An antibody against this toxin from Gammaproteobacteria faced a mixed chemical problem. The site consisted largely of loops in which nonpolar side chains lay close to charged ones, so a binder had to cover the greasy surface while leaving the neighbouring polar groups with a partner or with access to water.

The target sequence was: MRFNVSREALEDLRAIGRYTQKIWGAAQRRKYLNGLDERFRFLATNPLISPLRAEFSPPVRIHHHDSHLIVYLVEDTHITIIRVLHGSMDIEAHLDN

The starting antibody Fv was: VH: DVQLQESGPSLVKPSQTLSLTCSVTGDSFSSKVWSWIRKFPGNRLEYMGYVAPKGITFYNPSLKSRISITRDTSKNQYYLDLNSVTTEDTATYYCANELLDYWGQGTLVTVSA VL: DIVLTQSPATLSVTPGNSVSLSCRASQSIYKNLHWYQQKSHESPRLLIKYASKLVSGIPSRFRGRGRGTRFRLSINSVETEDFGMYFCQQSEEYPLTFGGGTKLEIK

In silico complex, binder last:
Amino acid sequence: MRFNVSREALEDLRAIGRYTQKIWGAAQRRKYLNGLDERFRFLATNPLISPLRAEFSPPVRIHHHDSHLIVYLVEDTHITIIRVLHGSMDIEAHLDN
Amino acid sequence: DVQLQESGPSLVKPSQTLSLTCSVTGDSFSSKVWSWIRKFPGNRLEYMGYVAPKGITFYNPSLKSRISITRDTSKNQYYLDLNSVTTEDTATYYCANELLDYWGQGTLVTVSA
Amino acid sequence: DIVLTQSPATLSVTPGNSVSLSCRASQSIYKNLHWYQQKSHESPRLLIKYASKLVSGIPSRFRGRGRGTRFRLSINSVETEDFGMYFCQQSEEYPLTFGGGTKLEIK
């Protein structure tokens, strides 16, 4: 199973990249973003590893990775990465459609 | 609106396989994830695992290779097989949906010689 | 596995009084904590989902709160029908895990 990245998730990743580079430099930025990419591939091959969160519309799955939460949808042939949020964020406030 | 009902034997001998059936009505069975949970004497609840579309399963590592969860979409049923049981597998077994908001009534299985 | 520790193990209360039950997680589960009631010879009944969301049909005297690792279930003005076992359950990761339970009994 493959993964897609939503427009909102791409913006989340760009913000993470800017912050990580500003604070820890370009090498750490690359390492962290590569780690997220590897985790997306892992979720694509293990899509049901995280429990369903039916409180959201549509229902999503949320996977904790380091200091971030990966919010994704499981679709028939792929997963879609919806958001990549900092672990301290209010998930409901950021997933309001 | 989901209804689940466990069925199977109430007594199993040690070393045998414990086999249970859950019948599901009132939902889209084949597209959903279905769970087994058990409650031991003394009120300890244990999540056993699930079966999902395309034969995807999760098994609690505490049960290792002893557990198998399968399904038959033509019958709207899913099954629990637990191998090599001991008296420590005596418990009330529940089937439930993915979110654990709908449970069967539970069936007591006693493992005794 | 995420361990949920419930306290107290037994809570004795006179009907009409209010009580609070505790559930502590071994790691952050955010708001992925649910509360169940189980009476003798019945299956578990979901009361509160996602720490604080009251399930339809559950009396408003039940209230959940908490996030992270510390959670509480409150019952305002306990009624005789409220006596029984109470379990917390986490849905942050598999395997799903349950607390050891709190028995609510008449004083």
């Amino acid at each position: 199973m493959r993964f897609n990245v939503s427009r909102e998730a791409l913006e989340d990743l760009r913000a993470i990249g800017r912050y990580t580079q500003k604070i820890w430099g370009a090498a750490q930025r690359r390492k962290y973003l590569n780690g997220l990419d590897e985790r997306f591939r892992f979720l694509a091959t293990n899509p049901l590893i995280s429990p369903l969160r039916a409180e959201f519309s549509p229902p999503v799955r949320i996977h904790h990775h380091d200091s971030h939460l990966i919010v994704y949808l499981v679709e028939d042939t792929h997963i879609t990465i919806i958001r990549v949020l900092h672990g301290s964020m209010d998930i409901e406030a950021h997933l309001d459609n | 609106d989901v209804q689940l009902q466990e069925s199977g034997p109430s007594l199993v001998k040690p070393s045998q396989t414990l086999s249970l059936t859950c019948s599901v009505t009132g939902d889209s069975f084949s597209s959903k994830v279905w769970s087994w949970i058990r409650k031991f004497p003394g009120n300890r609840l244990e999540y056993m695992g699930y079966v999902a579309p395309k034969g995807i399963t999760f098994y609690n590592p505490s049960l290792k290779s002893r557990i198998s969860i399968t399904r038959d979409t033509s019958k709207n049923q899913y099954y629990l097989d637990l191998n090599s049981v001991t008296t420590e597998d005596t418990a009330t077994y529940y089937c439930a949906n993915e979110l654990l908001d709908y449970w069967g009534q539970g069936t007591l299985v006693t493992v005794s010689a | 596995d995420i361990v949920l520790t419930q306290s107290p193990a037994t809570l004795s209360v006179t009907p009409g009084n209010s009580v609070s039950l505790s559930c502590r997680a071994s790691q952050s589960i955010y708001k992925n904590l649910h509360w169940y009631q189980q009476k003798s010879h019945e299956s578990p009944r979901l009361l509160i989902k996602y720490a604080s969301k009251l399930v339809s049909g559950i009396p408003s005297r039940f209230r959940g709160r908490g996030r992270g690792t510390r959670f509480r279930l409150s019952i305002n003005s306990v009624e005789t029908e409220d006596f029984g076992m109470y379990f917390c359950q986490q849905s942050e990761e598999y395997p799903l895990t349950f607390g050891g339970g709190t028995k609510l009994e008449i004083k």

All structures and effects on binding described here were predicted by computation, and none was measured. Residues are numbered sequentially along each chain, not by an antibody convention. Binder residues are marked heavy or light, and each variant was made from, and compared with, the best design so far.

## Variant 1: heavy Ala52

The first mutation put glycine in place of heavy Ala52, a CDR-H2 residue that only grazed target Leu48. The variant was predicted to bind much more tightly and became the best design so far. Glycine grazed the same leucine, so the contacts did not explain the gain. Removing the methyl group may have relieved crowding or allowed a more favourable backbone conformation.

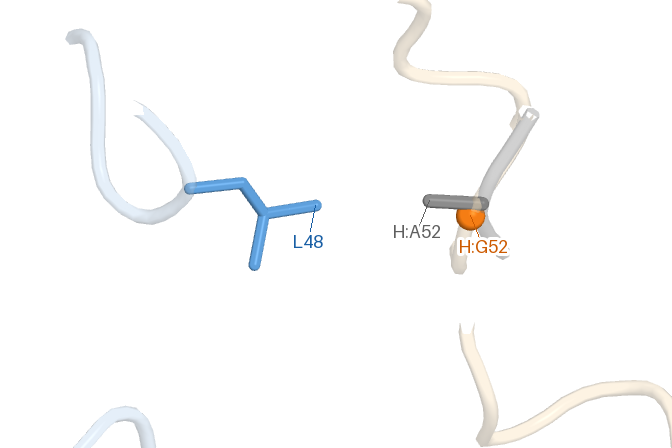
Glycine (orange) in place of heavy Ala52 (gray), beside target Leu48 (blue). These views use one predicted model apiece and draw its polar contacts as dashes; the text goes by what most predictions agree on, which may be fewer bonds.

## Variant 2: heavy Ile56, light Tyr50 and Tyr94

This variant combined threonine in place of heavy Ile56, valine in place of light Tyr50 and phenylalanine in place of light Tyr94. The isoleucine had rested on target Leu48, light Tyr50 had lain against target Glu55 and hydrogen-bonded to the backbone of Ala54, and light Tyr94 had covered target Ile49, Ser50 and Pro51. Together the mutations were predicted to weaken binding greatly. No reliable arrangement of the complex emerged. Lost nonpolar surface or lost tyrosine hydroxyls could have been responsible, but the effects could not be separated.

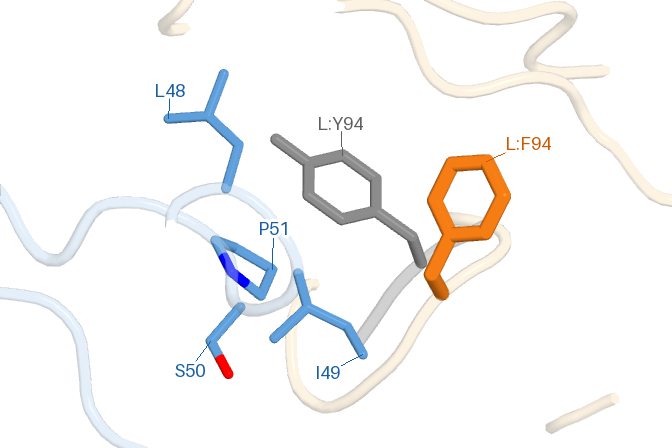
Phenylalanine in place of light Tyr94, overlaid on the earlier pose with target Leu48, Ile49, Ser50 and Pro51.

## Variant 3: heavy Leu99

Valine was put in place of heavy Leu99, which sat against target Leu52 and Ala54 from CDR-H3. This variant was predicted to bind more weakly. The shorter side chain scarcely reached either residue. Light Asn32 also stopped packing against target Arg53, and light Tyr50 lost its hydrogen bond to the backbone of target Ala54, suggesting that leucine's reach helped seat the light chain as well.

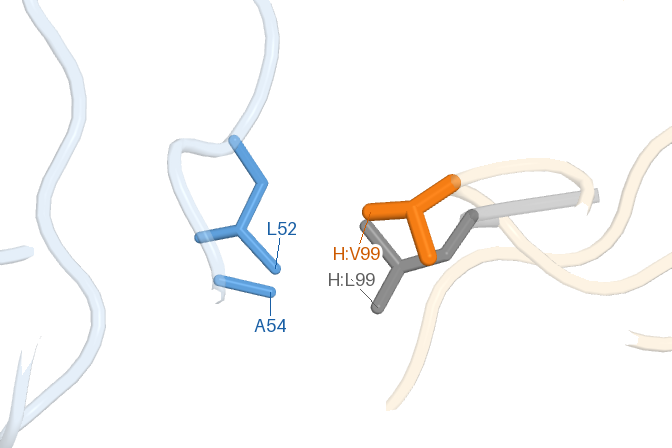
Valine in place of heavy Leu99, with target Leu52 and Ala54.

## Variant 4: light Tyr94

Leucine in place of light Tyr94 altered the CDR-L3 residue lying across target Ile49, Ser50 and Pro51. The mutation was predicted to be severely damaging. The antibody adopted a different pose, with leucine against target Asn46 and Ile49. A branched side chain probably could not reproduce the flat face that tyrosine offered to the proline ring.

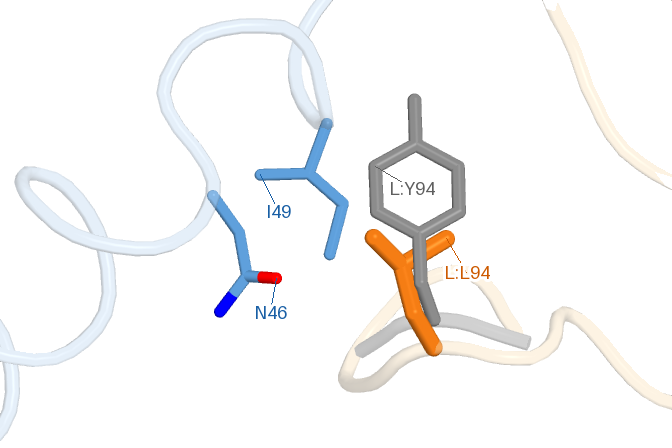
Leucine in place of light Tyr94, with target Asn46 and Ile49 and the earlier binder overlaid on the new pose.

## Variant 5: heavy Glu98

In CDR-H3, heavy Glu98 formed a salt bridge with target Arg61 and leaned on target Leu52. With alanine in its place, the antibody was predicted to bind far more weakly. The complex could not be modelled with confidence. Alanine lacked both the charge and the reach of glutamate, and either loss may have mattered.

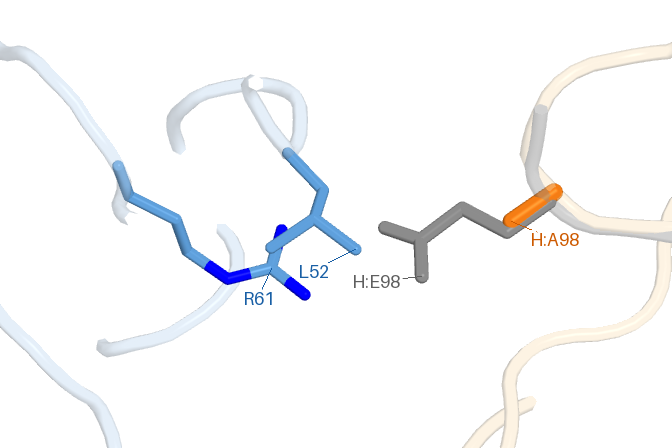
Alanine in place of heavy Glu98, overlaid on the earlier pose with target Leu52 and Arg61.

## Variant 6: light Tyr94

Asparagine was put in place of light Tyr94, the partner of target Ile49, Ser50 and Pro51. A large loss of affinity was predicted. In an altered pose, asparagine hydrogen-bonded to target Asn46 and touched Ile49. That polar contact apparently did not compensate for leaving the serine and proline.

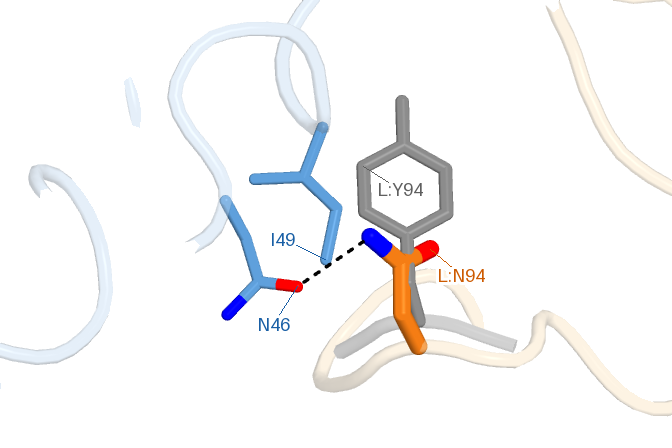
Asparagine in place of light Tyr94, with target Asn46 and Ile49 and the earlier binder overlaid on the new pose.

## Variant 7: light Tyr30, Asn32 and Lys53

This variant carried glycine in place of light Tyr30 and threonine in place of light Asn32, both in CDR-L1, with arginine in place of light Lys53 in CDR-L2. The tyrosine had rested on target His64, and the asparagine had packed against and hydrogen-bonded to target Arg53. The lysine, though paired with target Glu92 in the starting model, had no persistent contact in the best design so far. The combination was predicted to strengthen binding, and all three mutations were carried forward.

Glycine made no lasting contact, and threonine kept the packing against target Arg53 without the hydrogen bond. The new arginine lay along target Glu55, hydrogen-bonded to its backbone and formed a salt bridge with target Glu92. A guanidinium group suited this acidic patch, but the gain could equally have come from reshaping CDR-L1.

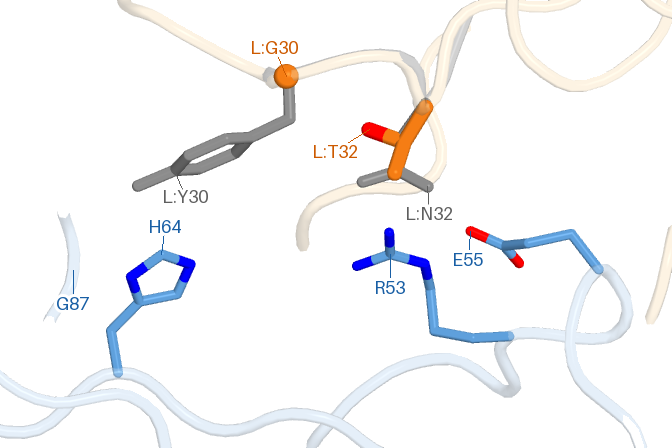
Threonine in place of light Asn32 and glycine in place of light Tyr30, with target Arg53, Glu55, His64 and Gly87.

## Variant 8: light Tyr94

In the updated design, light Tyr94 still covered target Ile49, Ser50 and Pro51. Isoleucine in its place was predicted to be highly damaging. No dependable pose was found. As with leucine, hydrophobicity alone seemed insufficient to fit this stretch of loop.

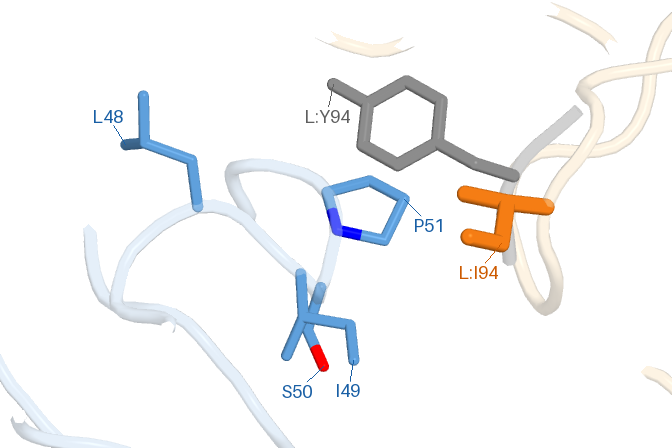
Isoleucine in place of light Tyr94, overlaid on the earlier pose with target Leu48, Ile49, Ser50 and Pro51.

## Variant 9: light Leu96

Arginine was put in place of light Leu96, a CDR-L3 residue that by now only brushed target Pro51. The variant was predicted to bind much more weakly. Arginine's contact with the proline was just as marginal and offered no explanation. A long, charged side chain may have been hard to accommodate near the junction of the heavy and light domains.

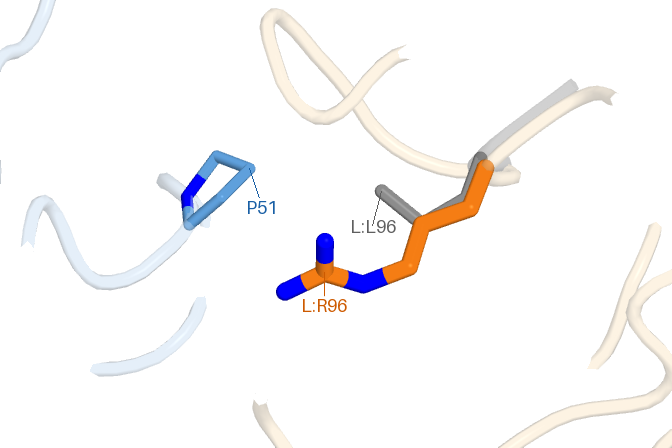
Arginine in place of light Leu96, with target Pro51.

## Variant 10: heavy Ile56, light Thr32 and Ser91

Leucine in place of heavy Ile56 was combined with isoleucine in place of light Thr32 and tyrosine in place of light Ser91. The old residues had, respectively, packed against target Leu48, packed against target Arg53 and grazed target Pro51. The set was predicted to weaken binding.

Leucine reached target Pro47 as well as Leu48, isoleucine stayed on target Arg53, and tyrosine settled against target Pro51. However, light Tyr50 lost its hydrogen bond to the backbone of target Ala54, and light Arg53 no longer lay along target Glu55. The added bulk may have displaced CDR-L2, although no single mutation could be blamed.

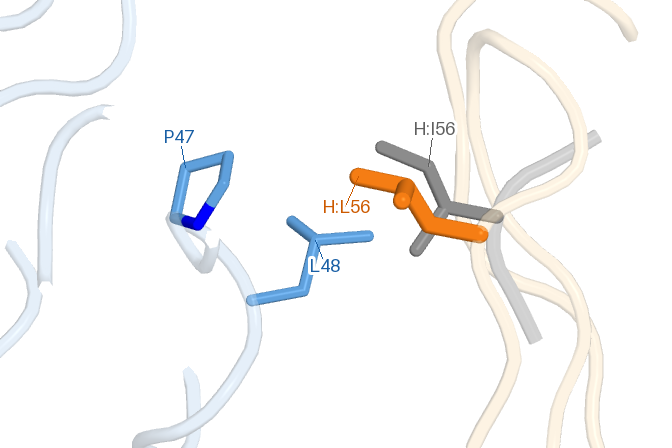
Leucine in place of heavy Ile56, with target Pro47 and Leu48.

## Variant 11: light Tyr94

Threonine in place of light Tyr94 again changed the residue over target Ile49, Ser50 and Pro51. Binding was predicted to be far weaker. The antibody could not be placed reliably. Threonine retained a hydroxyl but was probably too short to span the surface that tyrosine had covered.

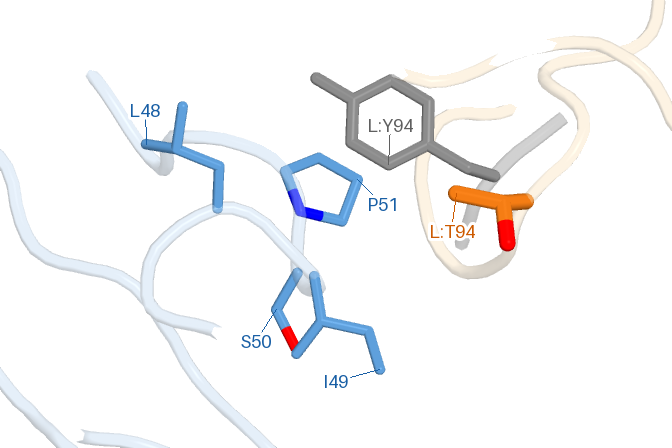
Threonine in place of light Tyr94, overlaid on the earlier pose with target Leu48, Ile49, Ser50 and Pro51.

## Variant 12: heavy Gly52

Leucine was put in place of heavy Gly52, which made only glancing contact with target Leu48. The mutation was predicted to weaken binding sharply. No trustworthy pose resulted. Since glycine had also outperformed alanine, the position likely had little room for a side chain or needed glycine's backbone freedom.

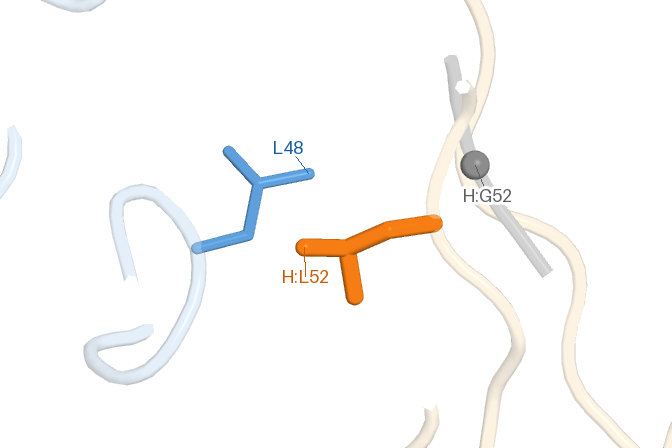
Leucine in place of heavy Gly52, with target Leu48.

## Variant 13: heavy Leu99

Tyrosine in place of heavy Leu99 introduced a ring where leucine had met target Leu52 and Ala54. It was predicted to be strongly damaging. Tyrosine touched the same residues, so the contacts alone did not account for the result. Taken with the valine variant, it suggested a space matched to leucine's size and shape.

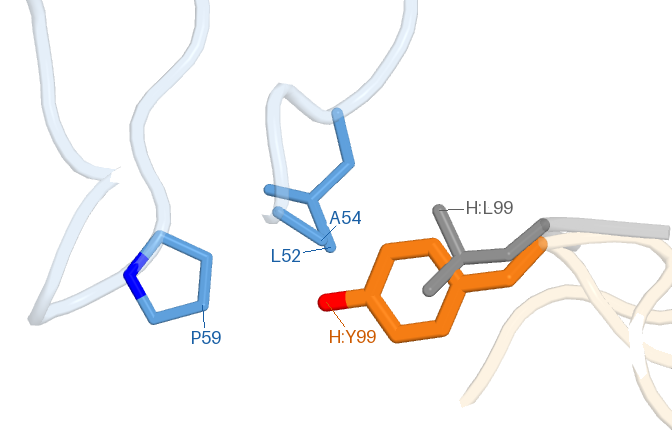
Tyrosine in place of heavy Leu99, with target Leu52, Ala54 and Pro59.

## Variant 14: heavy Tyr50

In CDR-H2, heavy Tyr50 pressed against target Leu48 and hydrogen-bonded to its backbone. With aspartate in its place, the variant was predicted to bind far more weakly. The pose changed, and aspartate formed a salt bridge with target Arg30. A short carboxylate could neither cover the leucine nor donate a hydrogen bond, and the new ion pair was apparently a poor substitute.

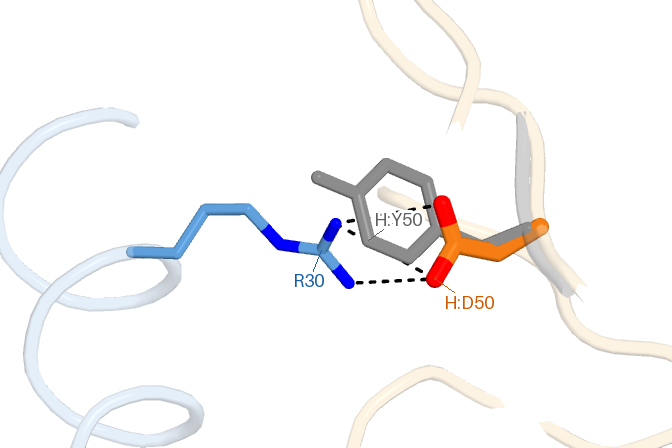
Aspartate in place of heavy Tyr50, with target Arg30 and the earlier binder overlaid on the new pose.

## Variant 15: light Arg53

Serine was put in place of light Arg53, which engaged target Glu55 and formed a salt bridge with target Glu92. The mutation was predicted to be tolerated, leaving binding about the same, and arginine was retained. Serine had no persistent contact with the target. The arginine's interactions therefore seemed to add little, perhaps because they barely repaid the cost of shedding water. This hinted that the gain in variant 7 arose in CDR-L1.

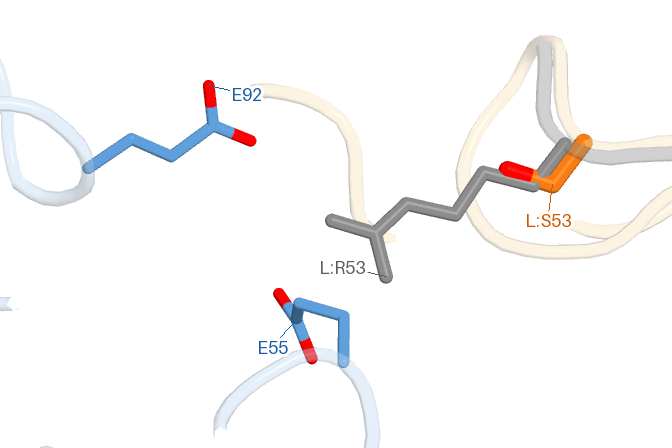
Serine in place of light Arg53, with target Glu55 and Glu92.

## Variant 16: heavy Glu98

Methionine in place of heavy Glu98 changed the residue that paired with target Arg61 and touched target Leu52. Much weaker binding was predicted. The models gave no convincing pose. Because methionine offered length without charge, this result and the alanine variant together pointed to the carboxylate as the important feature.

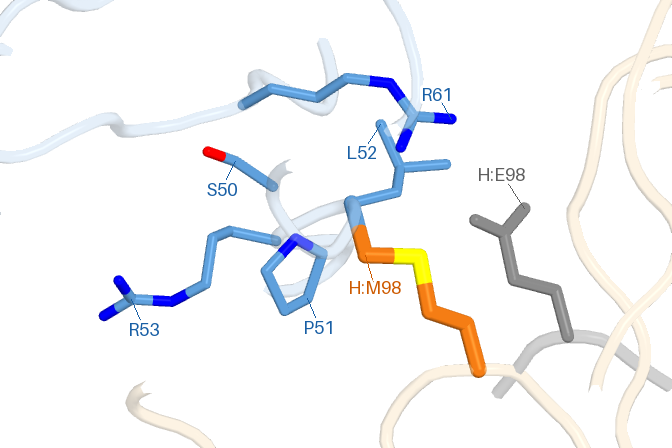
Methionine in place of heavy Glu98, with target Ser50, Pro51, Leu52, Arg53 and Arg61.

## Variant 17: heavy Val33, light Glu92 and Tyr94

This variant had threonine in place of heavy Val33, tyrosine in place of light Glu92 and serine in place of light Tyr94. The valine, in CDR-H1, had rested on target Leu48, the glutamate had hydrogen-bonded to target His64, and the tyrosine had covered target Ile49, Ser50 and Pro51. The combination was predicted to be very damaging. Its binding geometry remained uncertain. Losing light Tyr94 could have sufficed, given the single mutations there, so the other changes could not be judged.

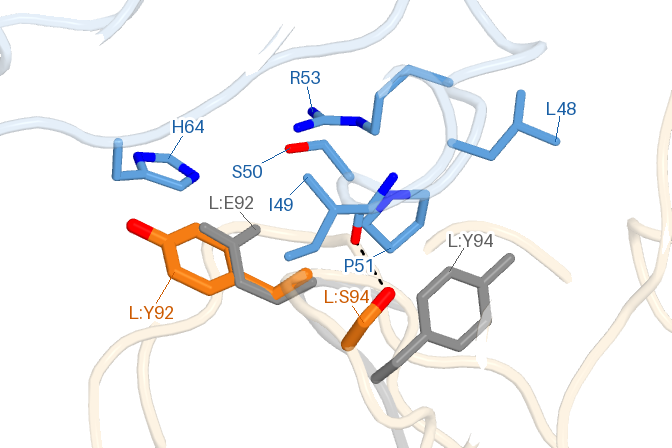
Serine in place of light Tyr94 and tyrosine in place of light Glu92, with target Leu48, Ile49, Ser50, Pro51, Arg53 and His64.

## The resulting design

The best design overall was variant 7, with the sequence: VH: DVQLQESGPSLVKPSQTLSLTCSVTGDSFSSKVWSWIRKFPGNRLEYMGYVGPKGITFYNPSLKSRISITRDTSKNQYYLDLNSVTTEDTATYYCANELLDYWGQGTLVTVSA VL: DIVLTQSPATLSVTPGNSVSLSCRASQSIGKTLHWYQQKSHESPRLLIKYASRLVSGIPSRFRGRGRGTRFRLSINSVETEDFGMYFCQQSEEYPLTFGGGTKLEIK

It carried glycine in place of heavy Ala52, glycine in place of light Tyr30, threonine in place of light Asn32 and arginine in place of light Lys53. It was predicted to bind much more tightly than the starting antibody, although its interface was modelled with only moderate confidence.

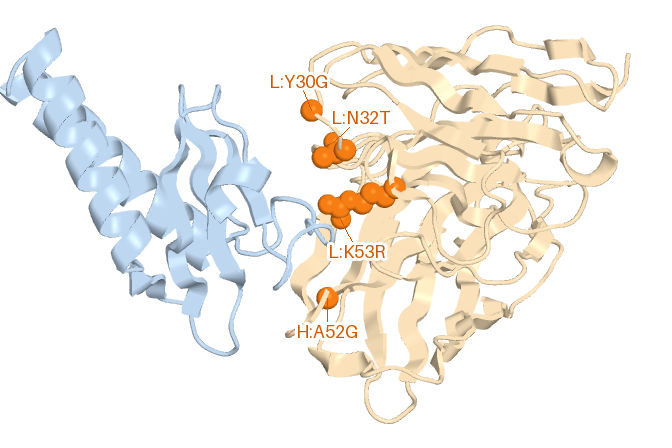
The final complex, with the target in pale blue, the binder in pale orange and the side chains that differ from the start as orange spheres.

The predictions favoured a binder closely fitted to the target loop from Leu48 to Ala54. Tyrosine was preferred at light 94, across target Ile49, Ser50 and Pro51, and at heavy 50, where it joined heavy Val33 and Ile56 around target Leu48. Glycine was favoured at heavy 52, glutamate at heavy 98 opposite target Arg61, and leucine at heavy 99 against target Leu52 and Ala54. Light 53 was more permissive, while glycine and threonine at light 30 and 32 were supported only as part of a combination.

The changes to avoid, by these predictions, were aliphatic or small polar residues at light 94, bulk at heavy 52, loss of the charge at heavy 98, a shorter or much larger side chain at heavy 99, aspartate at heavy 50 and arginine at light 96. Preserving this central fit counted for more in predicted binding than adding contacts around it.